The binder covered a mostly helical surface of a PadR family transcriptional regulator from Vagococcus allomyrinae. Exposed tyrosines and a small hydrophobic patch formed the middle of this surface, with lysines at one edge and a polar stretch of loop and strand at another. The binder was an 81-residue minibinder that met the target mainly through its second and third helices.

Target sequence: MDDLINKYVPMTETAFLILSSLQEPKHGYLIMAYTKKVTHNRIVLANGTLYGTLSRMERDKLVTVQEDNQRKIYHLTELGNTILKIECRRIQELSHLIEEGR

Starting binder: SNYSDEEILEIVAQVLRENGVSEKEVAAVISVIREQMEILGEIGMTADDAEAATESVLQYDLGYPEAEAARIAAEVKRRLQ

Modelled complex:
């Protein structure tokens, strides 16, 4: 656990967007569509970056892949969700340093 | 040029068939692009989006060689421009 926290916290914006998109299972390319939508076209992932990141996350057991009738669907694991929540907490703590009345 | 969502899907399917992609594999590509259209909604889908989706499914889902997937996807983009 601590080794994975050190590896993924802090994570890149790309890694964060990929993990957050998988709160609902998705085909790999639909992660890219999600990223484009939620960032209003600011971030458009190249296929190599997307699939290279997913492969690393699968090796680290943060995501799994289910193959069904020639489609690969990615799922966030409980471990992946835990790492995502830890990063969310880190970001919230940083954000609160700026907010008035905290 | 401005294609409707249905026109984009038909153009993609047509390019895939011209390049020898089986109907089962064409359906796989089309299903992903249709879901992409649903996610993007009002933002809309560009020729670059269709190219990237086509390449993604051919290469990473269906196991086409990288060069072949890229070539077919580029033709999709050209047909939509």

All structures and outcomes described here were predicted by a model, and none was measured in an experiment. Each step applied one or more mutations to the parent, meaning the best design up to that point, and was compared with it. Mutated residues always belong to the binder, and target residues are marked as such.

## Step 1: L62->R

L62, in helix 3, rested against target Q70. With L62->R logged, predicted affinity for the target improved greatly, and the variant became the parent. The arginine kept that contact and added a hydrogen bond to target Q70. Binder A28 gained contact with target Q70 and R71, although binder Y60 lost a backbone hydrogen bond to target K72. A long polar side chain probably suited this polar edge better than leucine.

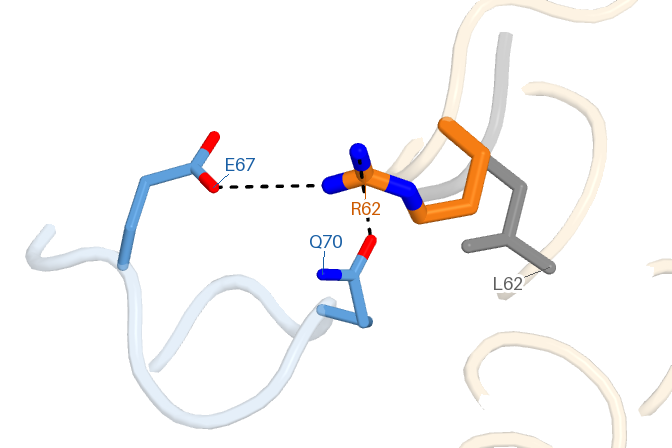
L62->R beside target E67 and Q70, with the old side chain in gray, the new one in orange and target residues in blue. The close-ups each come from a single predicted structure, whose polar contacts are dashed; the text goes by what most predictions agree on, which may be fewer bonds.

## Step 2: S56->A

S56, in helix 3, touched target Y29 and Y51 and hydrogen-bonded to the latter. With S56->A, the binder was predicted to hold the target far more loosely. No reliable binding arrangement emerged. Since alanine lacks only the serine hydroxyl, that group probably helped to seat the helix against the tyrosines.

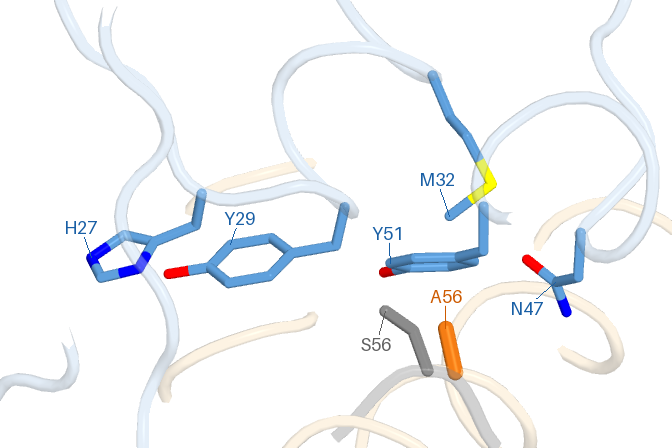
S56->A among target H27, Y29, M32, N47 and Y51.

## Step 3: E25->Q

E25, in helix 2, only grazed target Q70. Variant E25->Q was annotated as roughly affinity-preserving in the prediction, and the parent stayed. The glutamine was just as peripheral, while binder R62 gained a hydrogen bond to the backbone of target Q70. The negative charge here seemed to matter little.

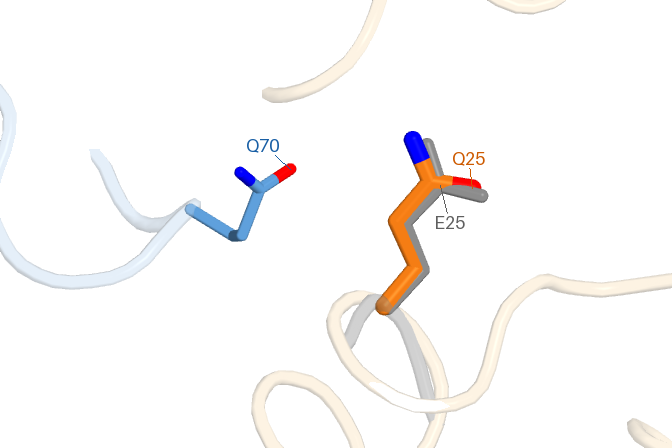
E25->Q near target Q70.

## Step 4: Y60->Q

Y60, in helix 3, lay against target N47 and Y51. Upon Y60->Q, the complex was predicted to form far less readily. The binder adopted a different pose, with the glutamine against target Y51 and G52. The aromatic ring had probably supplied a broad packing surface that a flexible amide could not replace.

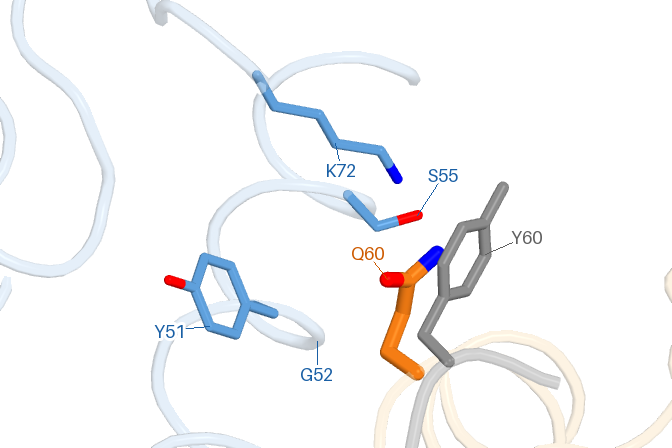
Y60->Q near target Y51, G52, S55 and K72, with the old binder overlaid on the new pose.

## Step 5: V32->N + S56->I + D61->M

V32, in helix 2, contacted target H27, Y29, L30 and R71. In helix 3, S56 hydrogen-bonded to target Y51 and D61 to target H27. The computed verdict on the combination was greatly reduced binding. The binder shifted, leaving N32 without a stable partner, I56 against target G52, S55 and R56, and M61 against target G48. Losing the polar anchors was a plausible cause, but no mutation could be blamed alone.

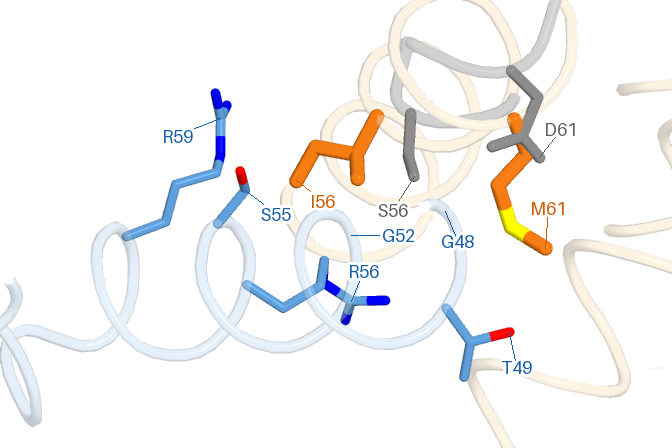
S56->I + D61->M near target G48, G52, S55 and R56, with the old binder overlaid on the new pose.

## Step 6: A28->Q

A28, in helix 2, sat against target Q70 and R71. Once A28->Q was logged, modelled affinity worsened sharply. The glutamine only brushed target N69, Q70 and R71. Binder S31 lost its hydrogen bond to target R71, and binder V32 and A52 lost contact with target H27 and Y29, respectively. The larger side chain probably prevented a close approach.

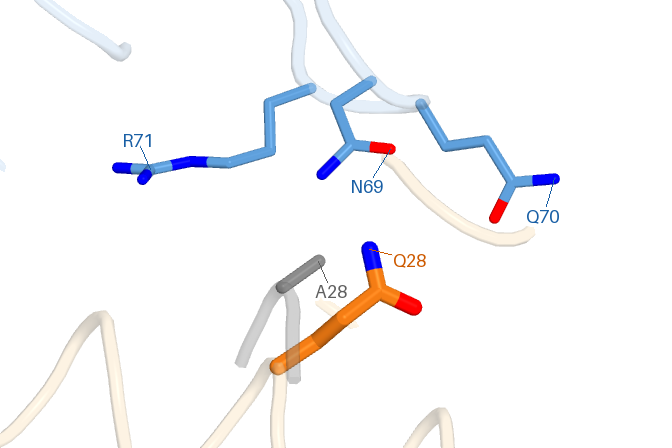
A28->Q beside target N69, Q70 and R71.

## Step 7: L40->M + D49->N + A53->L

L40, in helix 2, lightly touched target A33. In helix 3, D49 formed a salt bridge with target K36, and A53 lay against target Y29. With these mutations, the binder was expected to bind far more loosely. It could not be placed reliably on the target. Loss of the salt bridge or crowding at the tyrosine could have been responsible, though the effects were not separated.

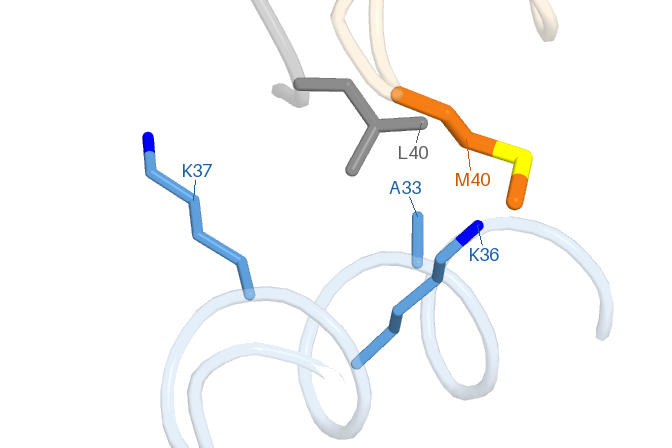
L40->M near target A33, K36 and K37.

## Step 8: E25->F

E25 still made only glancing contact with target Q70. Variant E25->F was annotated as affinity-lowering by the model. The ring settled against that glutamine, but binder A28 lost contact with target R71. A bulky hydrophobic group at this polar rim may have disturbed the neighbouring fit more than it added.

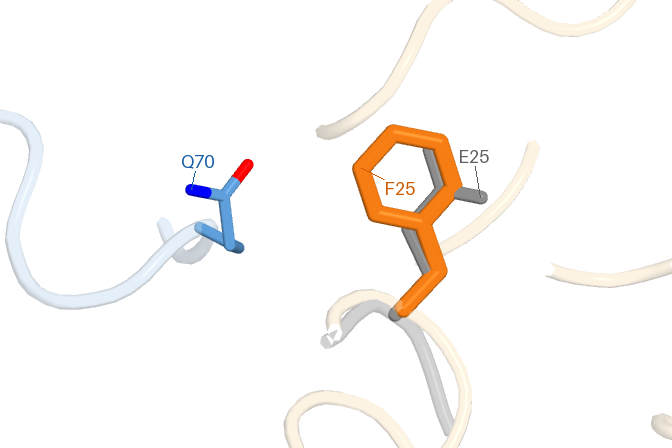
E25->F beside target Q70.

## Step 9: K24->R + A52->R + S56->D

K24, in helix 2, touched target Q70. In helix 3, A52 met target Y29 and N47, and S56 met target Y29 and Y51. Upon mutation, the complex was predicted to form much less readily. R24 had no lasting partner, R52 reached target V44, and D56 touched target M32 while still hydrogen-bonding to target Y51. Binder A28 and S31 lost their hold on target R71. Larger or charged residues may have fitted poorly by the tyrosines, but none was tested alone.

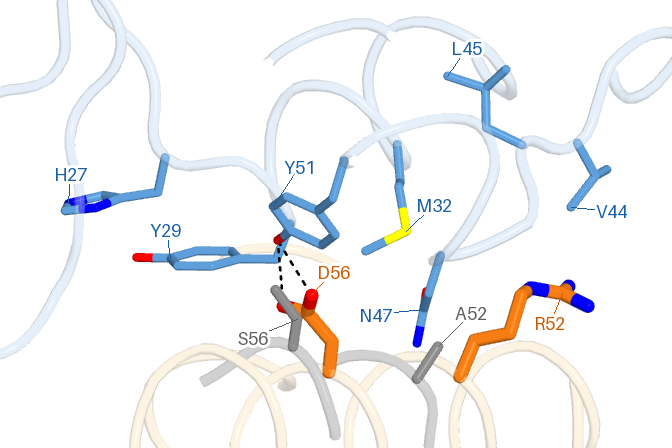
S56->D + A52->R among target Y29, M32, V44, N47 and Y51.

## Step 10: Q36->G + I43->L + Y60->F

Q36, in helix 2, touched target A33 and hydrogen-bonded to target Y29. Loop residue I43 touched target K37, and Y60 met target N47 and Y51. The predicted verdict was improved binding, and this variant became the parent. G36 made only faint contacts, L43 lay against target K36 and N41, and F60 stayed on target Y51. Binder V57 gained contact with target Y29, while K24 and A28 left target Q70. The gain could not be assigned to one mutation, but the hydroxyl at position 60 appeared dispensable.

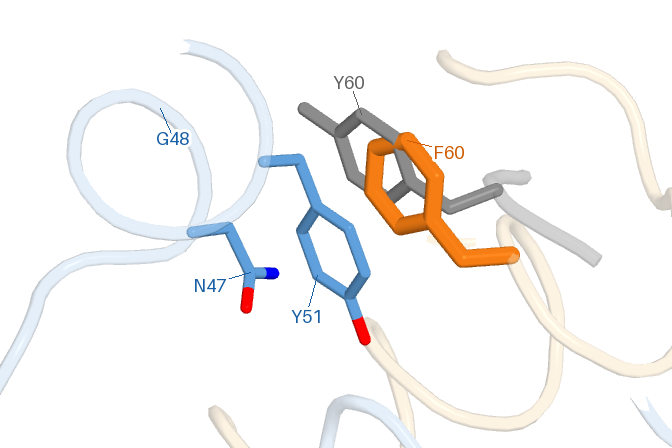
Y60->F beside target N47, G48 and Y51.

## Step 11: L40->Q

In the new parent, L40 rested on target A33 and K36. With L40->Q logged, predicted affinity worsened. The glutamine reached the same residues, but binder D49 lost its packing against target K36. A polar amide was probably a poorer match for the alanine methyl group and the hydrocarbon stem of the lysine.

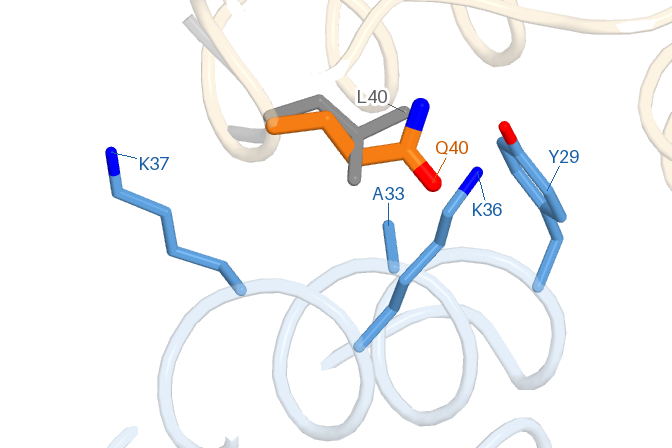
L40->Q near target Y29, A33, K36 and K37.

## Step 12: E25->D + V32->N + I39->M

Along helix 2, E25 grazed target Q70, V32 touched target H27 and L30, and I39 covered target L30, A33 and Y34. This variant was predicted to bind about as tightly as the parent, which was retained. D25 had no consistent contact, N32 hydrogen-bonded to target R71, and M39 covered the same patch as isoleucine. Binder E35 gained a hydrogen bond to target H27 as D61 lost its own. Gains and losses may have cancelled.

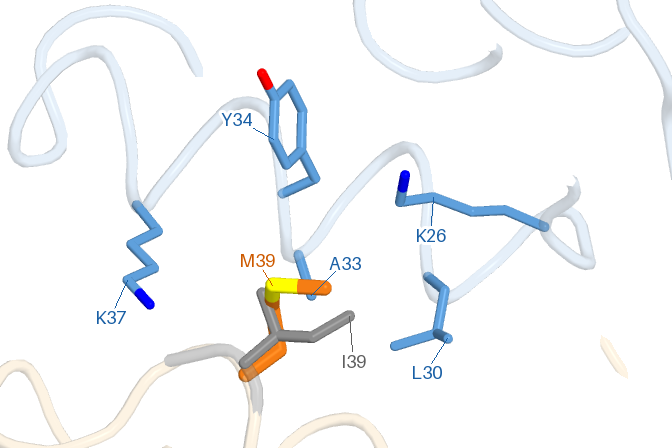
I39->M among target L30, A33, Y34 and K37.

## Step 13: L40->F

The parent's L40 lay against target A33 and K36. Variant L40->F was annotated as lowering predicted affinity. The ring kept those partners, but binder L43 lost contact with target K36, and R62 lost a hydrogen bond to target Q70. Hydrophobicity alone seemed insufficient here, and leucine's size and shape probably mattered too.

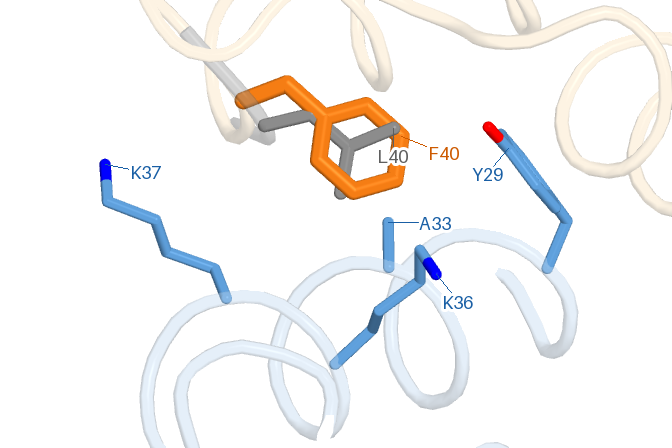
L40->F near target Y29, A33, K36 and K37.

## Step 14: E55->Q

E55, in helix 3, made marginal contact with target N47. Upon E55->Q, the modelled complex formed about as readily, and the parent was kept. The glutamine remained at the fringe, while binder I39 gained contact with target K37. The charge at position 55 apparently contributed little.

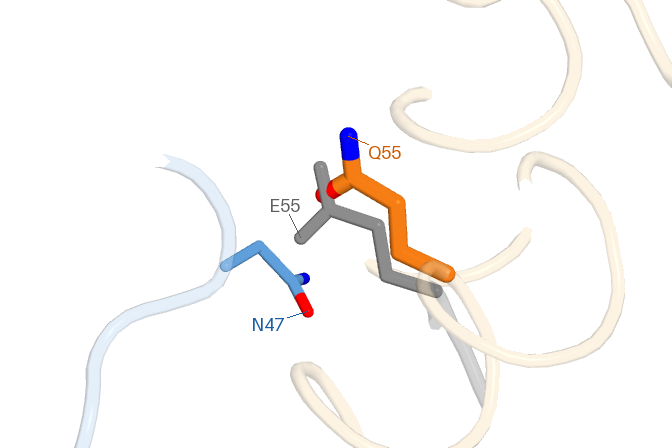
E55->Q beside target N47.

## Step 15: L40->E

This mutation placed an acid where L40 met target A33 and K36. The computed verdict on L40->E was reduced binding. The glutamate kept those contacts and formed a salt bridge with target K36, but binder D49 lost its packing against that lysine. The new charge pair probably failed to repay the loss of leucine's nonpolar fit, and may have competed with D49.

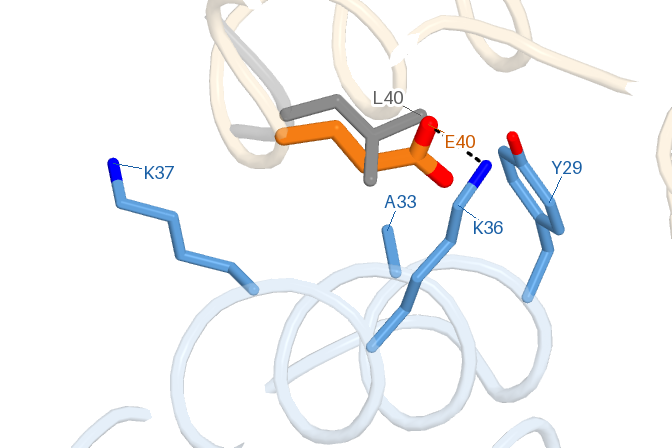
L40->E near target Y29, A33, K36 and K37.

## Step 16: M45->F

M45, in the loop between helices 2 and 3, scarcely reached target Y29. With M45->F logged, predicted affinity improved, and the variant became the parent. The phenylalanine made fuller contact with that tyrosine. Binder K24 and A28 regained target Q70, although some contacts were lost, including that of V57 with target Y29. A rigid ring probably covered the exposed tyrosine better than flexible methionine.

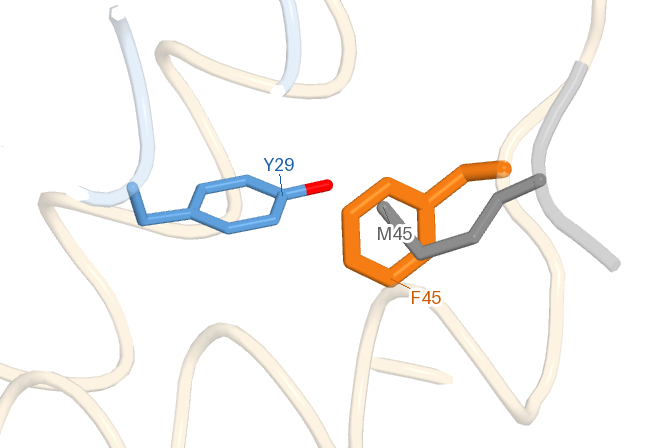
M45->F beside target Y29.

## Step 17: V32->T + L40->F + L43->I

V32 touched target H27, Y29 and R71, L40 lay on target A33 and K36, and L43 met target K36 and N41. With these mutations, the binder was predicted to bind far more loosely. T32 kept only target H27, F40 stayed on target A33 and K36, and I43 moved to target K37. Binder K24 and A28 again left target Q70. L40->F had been unfavorable alone and probably contributed, but the share of the others was unresolved.

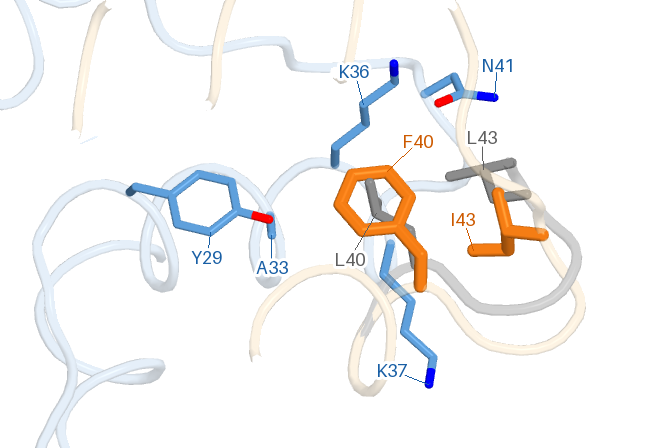
L40->F + L43->I among target A33, K36, K37 and N41.

## Step 18: L43->F

Loop residue L43 leaned on target K36 and N41. Variant L43->F was annotated as approximately preserving predicted affinity and was not carried forward. The ring contacted target K36, K37 and H40, while binder A52 lost a backbone hydrogen bond to target N47. This edge seemed open enough to accept a larger hydrophobic group without rewarding it.

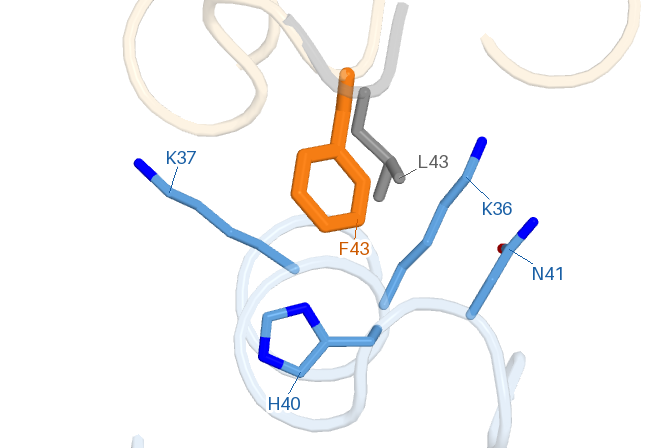
L43->F among target K36, K37, H40 and N41.

## The resulting design

The best design came from step 16 and carried Q36->G + I43->L + M45->F + Y60->F + L62->R. It was predicted to bind far better than the starting binder, and its interface was modelled with confidence.

Final binder: SNYSDEEILEIVAQVLRENGVSEKEVAAVISVIREGMEILGELGFTADDAEAATESVLQFDRGYPEAEAARIAAEVKRRLQ

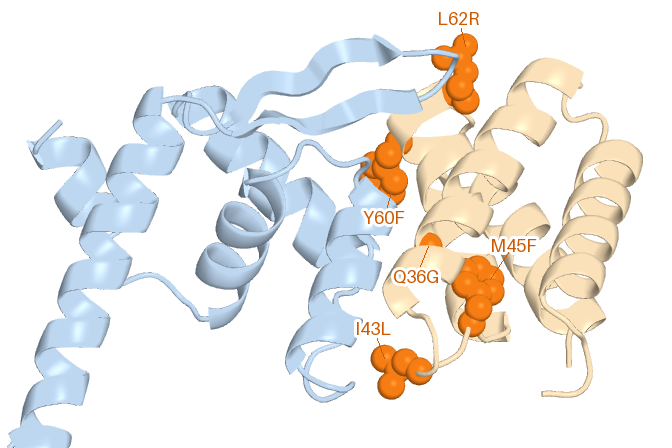
The whole final complex, with the target in pale blue, the binder in pale orange and side chains that differ from the start as orange spheres.

## What this target wants from a binder

The predictions favored aromatic rings against the target's tyrosines, with binder F45 on target Y29 and F60 on target Y51. Small residues suited the places where the helices came close: A28 against target Q70 and R71, A52 and A53 against target Y29, and S56 with its hydroxyl bonded to target Y51. Aliphatic V32, I39 and L40 covered the target surface from H27 to K36, and leucine outperformed every single replacement tried at position 40.

Complementary polar groups held the edges. Binder D49 paired with target K36, S31 and E35 engaged target R71, and D61 hydrogen-bonded to target H27. R62 hydrogen-bonded to target Q70 and, in the final complex, formed a salt bridge with target E67.

The predictions disfavored removing the hydroxyl at binder position 56 or the ring at 60, enlarging 28, and placing an aromatic ring at 25 or 40. Glutamine at 25 or 55 and phenylalanine at 43 made little difference. An added contact, even a salt bridge, did not ensure better predicted binding when it came at the expense of the surrounding fit.